# A minibinder against immunity protein 50

The target was immunity protein 50 of a polymorphic toxin system, from Kitasatospora.

Target sequence: MAASDWTDHVAGTSELVRLFQGPPPLADLDLLGLLIDERPDSAVTLGFTTTHVPGAPESPAFEDGMNALEFFLVFSDIRGLEIAGWEHTGLRRYEISQVGAGSLNVSMTGDSSHISFSAGSCRVEGLRAYRAAVDSM

Starting binder: NIVIIVVYDDFEIGKEALEAYKKALGSSGSGRWYIFFIPYRDPSGKEKSRKELLDIVRRLLEPTLSPEEVEEVLKEVEAELSQ

The structures, and whether each change helped or hurt binding, came from computation and were never checked by experiment.

## The binder's second strand and its helices

We began with F11P/L18T/G29P/W33I, which was predicted to be very damaging. The binder docked differently, losing the grip of F11 and L18 on the target's G85 and I83. Position 33 gave up its backbone hydrogen bond to the target's E38 and, like P29, landed against the target's W86.

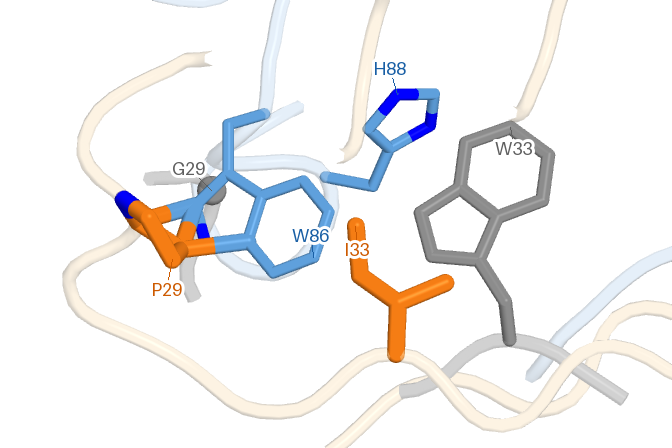
W33I and G29P near the target's W86 and H88, with the old binder superimposed on the new pose; old side chains are gray, new ones orange and target residues blue. Throughout, dashed lines are the polar contacts of just the one model drawn; some don't hold up in repeat predictions, and the text doesn't count them.

The mutant I56A/R59F/L60I/L65F was predicted to bind far more weakly, and no reliable complex emerged. In the parent sequence, I56, R59 and L60 of helix 2 had covered the target's L32, G33, L34 and F72. Phenylalanine could not have kept R59's salt bridge to the target's E70, which may have contributed.

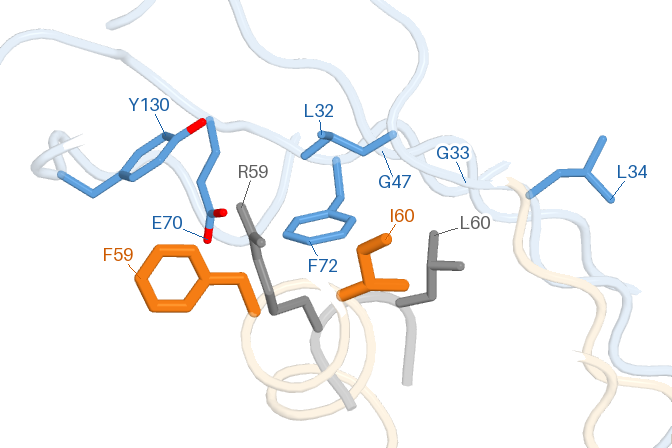
R59F and L60I beside the target's L32, E70 and F72.

A single swap in helix 1, L25K, was predicted to be severely damaging. The leucine had rested against the target's E38, so you might have expected lysine to suit that acid. Yet the mutant found no dependable docking, which the contacts did not explain.

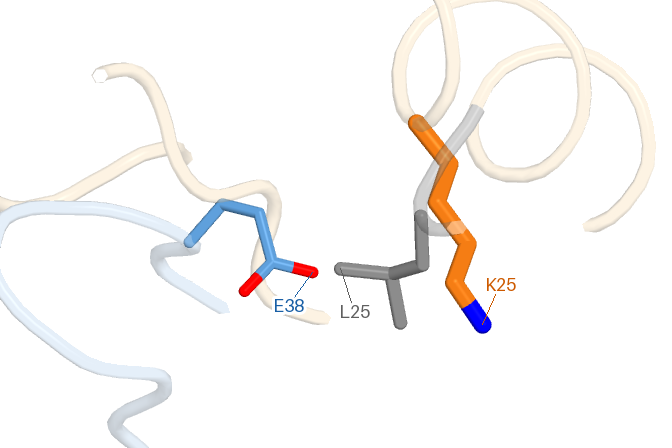
L25K and the target's E38, with the mutant superimposed on the earlier pose.

G14M, in the same helix, was predicted to be tolerated. Methionine reached the target's W86, where glycine had made no lasting contact, but this brought no clear gain and the parent sequence stayed.

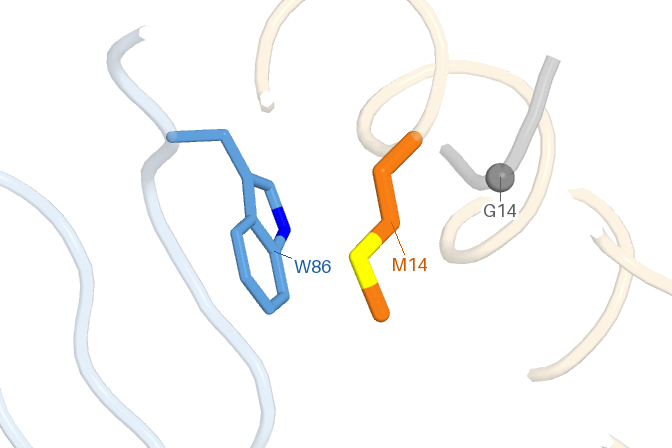
G14M by the target's W86, with the binders superimposed.

With F11I/I35L/F37V/I38P, predicted binding became much weaker. I35 and F37 of strand 2 had made backbone hydrogen bonds to the target's I36 and L34, extending its sheet. Now the binder slid, and F36 paired with the target's L34 instead. Proline lacks a backbone NH and may have disturbed the strand, though the other swaps could share the blame.

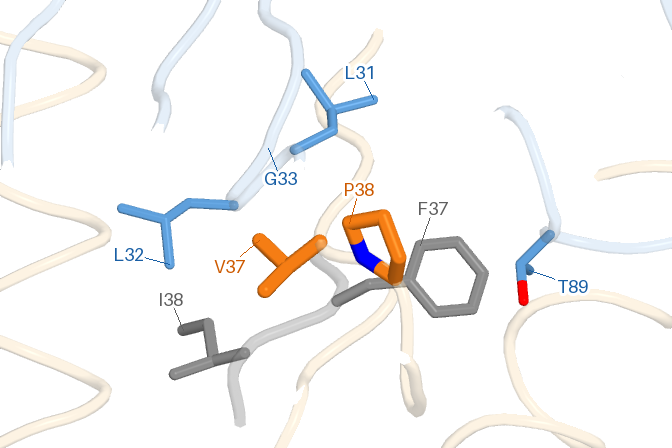
F37V and I38P near the target's L31, L32 and G33, with the binders superimposed.

G14M/S28H/I35A left predicted binding about the same and was not kept. Neither M14 nor H28 engaged the target steadily. A35 lost the side-chain contact with the target's I36 but held the backbone hydrogen bond, suggesting that the backbone was what counted here.

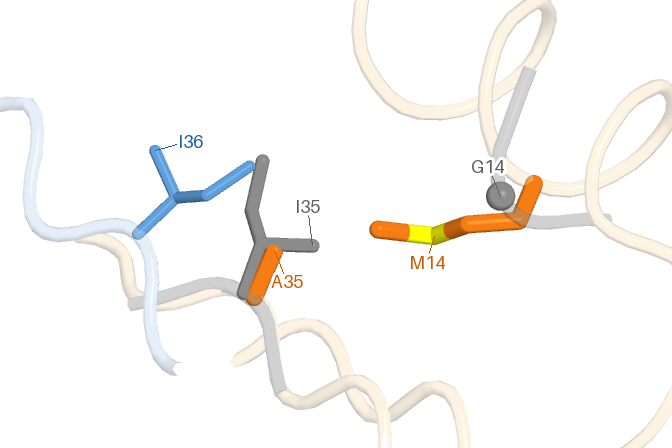
I35A and G14M, shown with the target's I36.

## Helix 2 and the face of the target's sheet

For L25H/R59F/L60F/P63Y, the prediction was far weaker binding. F60 spread across more of the target's sheet, and Y63 hydrogen-bonded to the target's R123 and E125. But the salt bridge to the target's E70 vanished, and the binder's T64 left the target's V74. More contact did not make a better design.

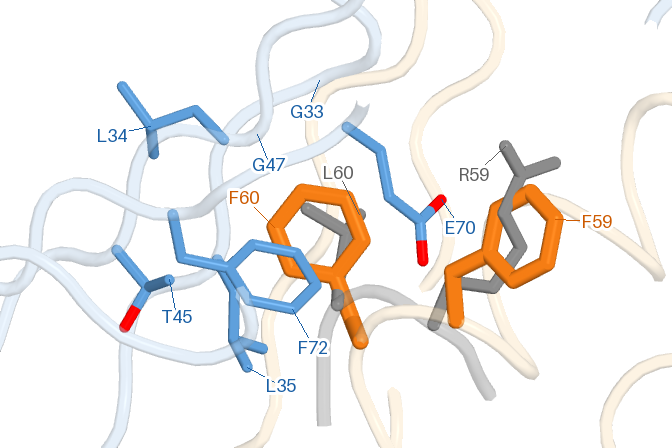
L60F and R59F over the target's L34, L35, E70 and F72.

S30D/I56L/R59W/L65Y was also predicted to do heavy damage. W59 traded the salt bridge to the target's E70 for a hydrogen bond, Y65 bonded to the target's D37, and L56 let go of the target's L32. The binder's W33 also lost its backbone bond to the target's E38, so perhaps the bulky rings compromised the strand pairing.

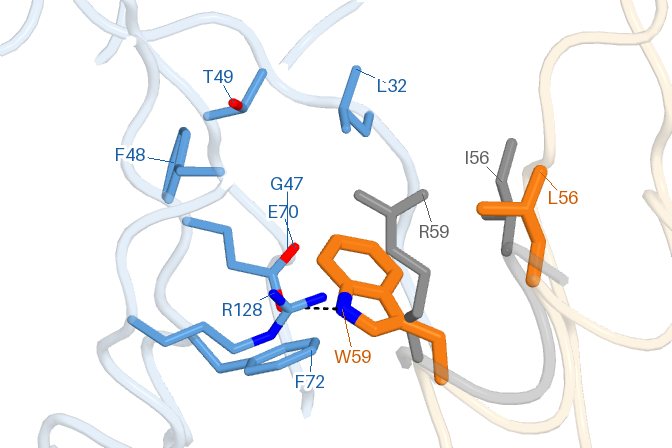
R59W and I56L near the target's L32, E70 and F72.

The mutant Y21F/F37M/L60I was predicted to bind much more weakly. Without its hydroxyl, position 21 could not hydrogen-bond to the target's E38, and it left the target's I36 too. M37 kept its backbone pairing but exchanged the target's I36 and I83 for W86 and I115, while I60 stayed on the sheet. Losing both rings from around the target's I36 plausibly hurt.

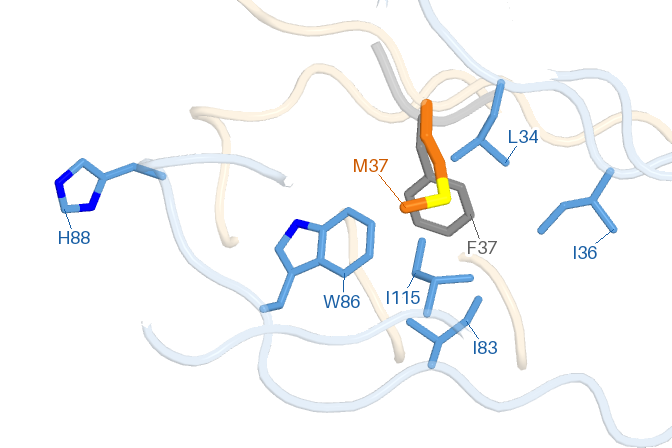
F37M among the target's L34, I36, I83, W86 and I115.

## The loops and the paired strand

D9Y/F11W/Y34L/I35A was predicted to be tolerated, without displacing the parent sequence. W11 lay along the target's I83 through W86, but the binder's L18 lost the target's I83, so gain and loss may have cancelled. L34 covered the target's L35 and D37, as tyrosine had.

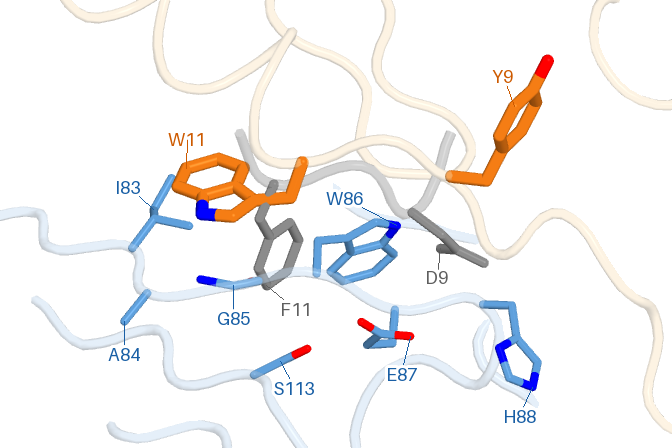
F11W and D9Y along the target's I83 through H88.

L25K/I35A/D42A/K46R was predicted to be advantageous and became the parent sequence. K25 formed a salt bridge with the target's E38, and A35 preserved the strand pairing. A42 stayed clear of the target, while R46 only brushed its S136. Remember that L25K alone had been predicted to be damaging: its effect apparently depended on the accompanying swaps, and none could be credited separately.

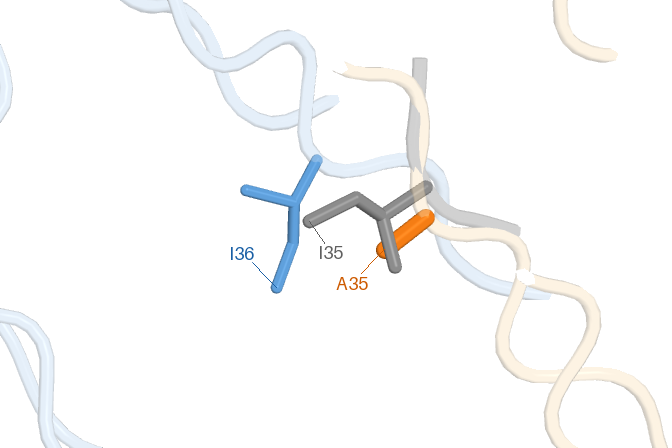
I35A opposite the target's I36.

From this new parent, Y8N/D9H/Y40H/L60A was predicted to bind more weakly. H9 made a backbone hydrogen bond to the target's H88 but abandoned the target's W86 and E87, which D9 had touched. A60 retained the target's F72 yet no longer reached G33 or L34 there, probably leaving that nonpolar surface poorly covered.

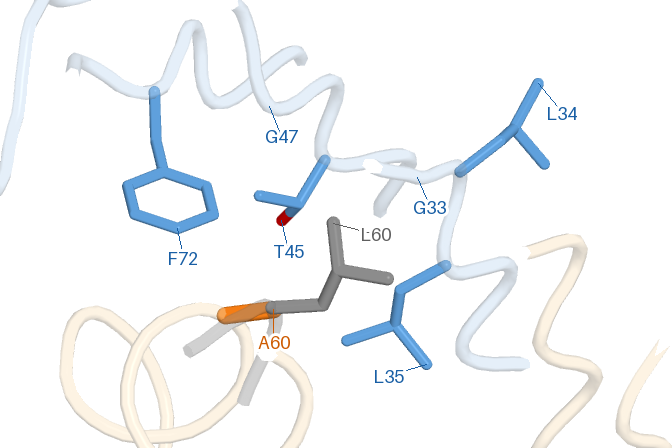
L60A above the target's G33, L34 and F72.

Predicted binding fell sharply with R32Y/A35H/F37M/I38E. Tyrosine removed R32's salt bridge to the target's D37, and positions 33, 35 and 37 all lost their backbone partners. The binder shifted so that its first strand, through N1 and V3, paired with the target instead.

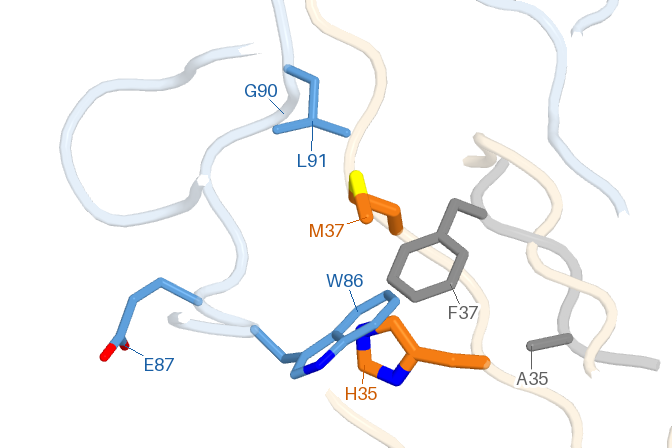
F37M and A35H near the target's W86, G90 and L91, with the binders superimposed.

F11P/Y34F/P43K was predicted to bind more tightly, and all three swaps were carried forward. Where proline had simply leaned on the target's D30, K43 formed a salt bridge with it and added a backbone hydrogen bond to the target's M137. F34 kept tyrosine's contacts, and P11 cost only a glancing one. The lysine seemed the likeliest contributor, although it was never tested alone.

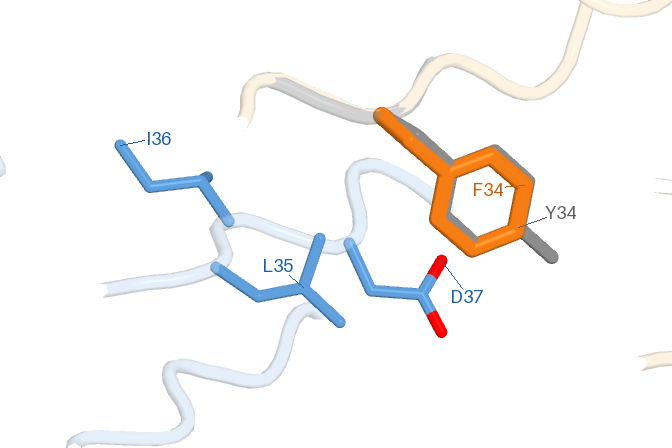
Y34F against the target's L35, I36 and D37.

## Strand 2 and its flanking contacts

A35V, small as it looked, was predicted to be highly damaging. The binder adopted another orientation, with V35 against the target's W86 and its backbone bond to the target's I36 gone. Bulk alone could not explain this, since the larger isoleucine had paired normally in the starting design.

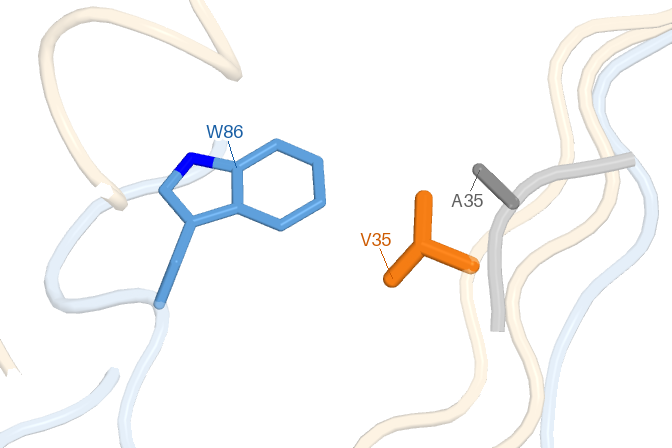
A35V by the target's W86, with the binders superimposed.

The mutant F34K/I38F/R59V was predicted to bind far more weakly and gave no trustworthy complex. Lysine replaced a ring that had covered the target's L35. Valine could supply neither R59's salt bridge to the target's E70 nor its hydrogen bond to the target's Y130. Either change might have mattered.

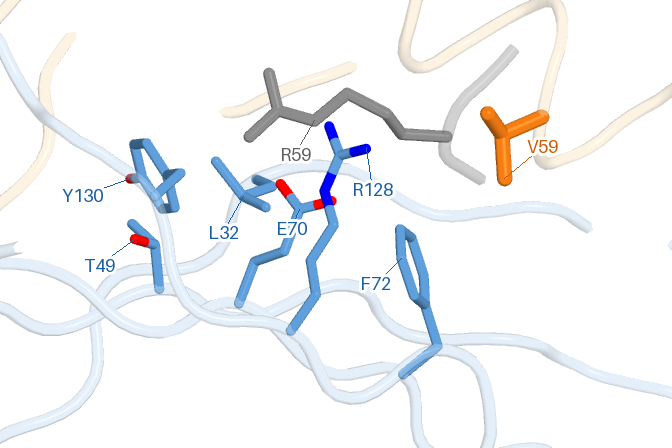
R59V near the target's L32, E70, R128 and Y130.

On its own, W33I was predicted to be advantageous, and it entered the parent sequence. Isoleucine kept both the backbone hydrogen bond and the packing against the target's E38, so the contacts offered no explanation. Its branched side chain generally suits strands and may have steadied this one. Notice that both W33I and F11P had been part of the damaging first mutant, so a group's outcome need not apply to each member.

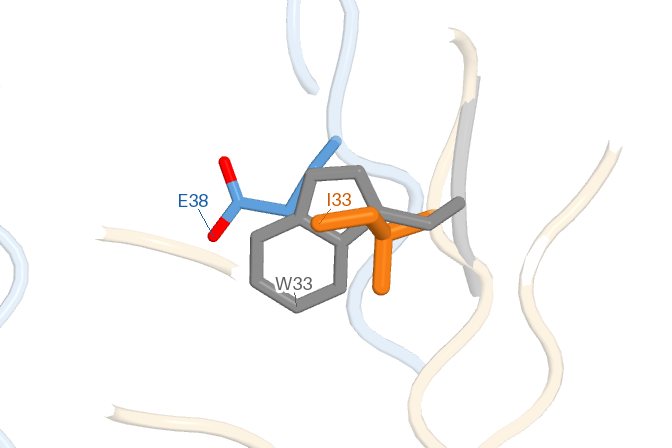
W33I beside the target's E38.

P39F/K43I/T64W was predicted to be strongly damaging, with no convincing docked structure. Isoleucine could not form K43's salt bridge to the target's D30. Tryptophan may also have been too large where T64 had met the target's V74, and losing P39 may have loosened its loop.

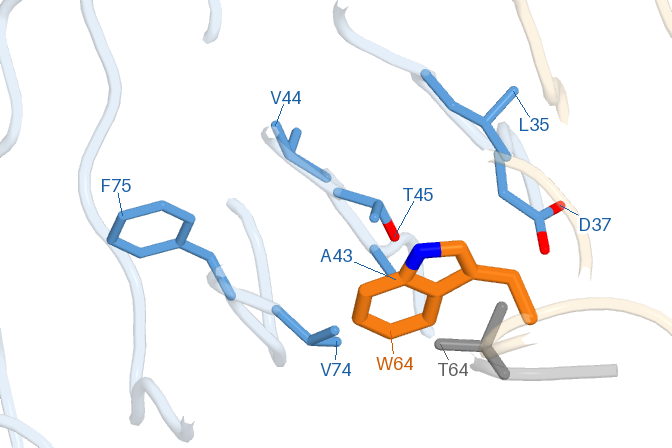
T64W near the target's L35, D37 and V74, with the mutant superimposed on the earlier pose.

## The whole interface

The best design carried F11P/L25K/W33I/Y34F/I35A/D42A/P43K/K46R. It was predicted to bind far more tightly than the starting binder, through a confidently modelled interface.

Final binder: NIVIIVVYDDPEIGKEALEAYKKAKGSSGSGRIFAFFIPYRAKSGREKSRKELLDIVRRLLEPTLSPEEVEEVLKEVEAELSQ

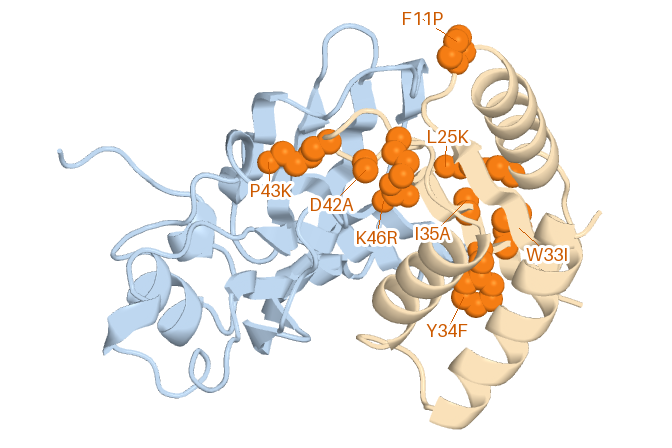
The final complex, with the target pale blue, the binder pale orange and side chains that differ from the start as orange spheres.

So what did this target want? The predictions favored an intact strand pairing, with binder positions 33, 35 and 37 bonded to the target's E38, I36 and L34. Isoleucine suited 33, and alanine sufficed at 35. Nonpolar side chains at 34 and 36 covered the target's L35, while the rings of Y21 and F37 lay on the target's I36 and I83. In helix 2, the favored arrangement was medium-sized aliphatic residues, I56 and L60, over the target's L32 through L34 and F72.

Around that core, the predictions favored positive charges facing the target's acids: binder K25 with E38, R32 with D37, K43 with D30, R46 with D135 and R59 with E70. The lysine at 25, however, was favored only alongside other swaps.

They disfavored valine at 35 and, with less certainty because the swaps came in groups, replacing F37 or R59, shrinking L60, putting proline in strand 2 or loading helix 2 with aromatic rings. Extra contacts earned little in these models when the strand pairing or the salt bridges were lost.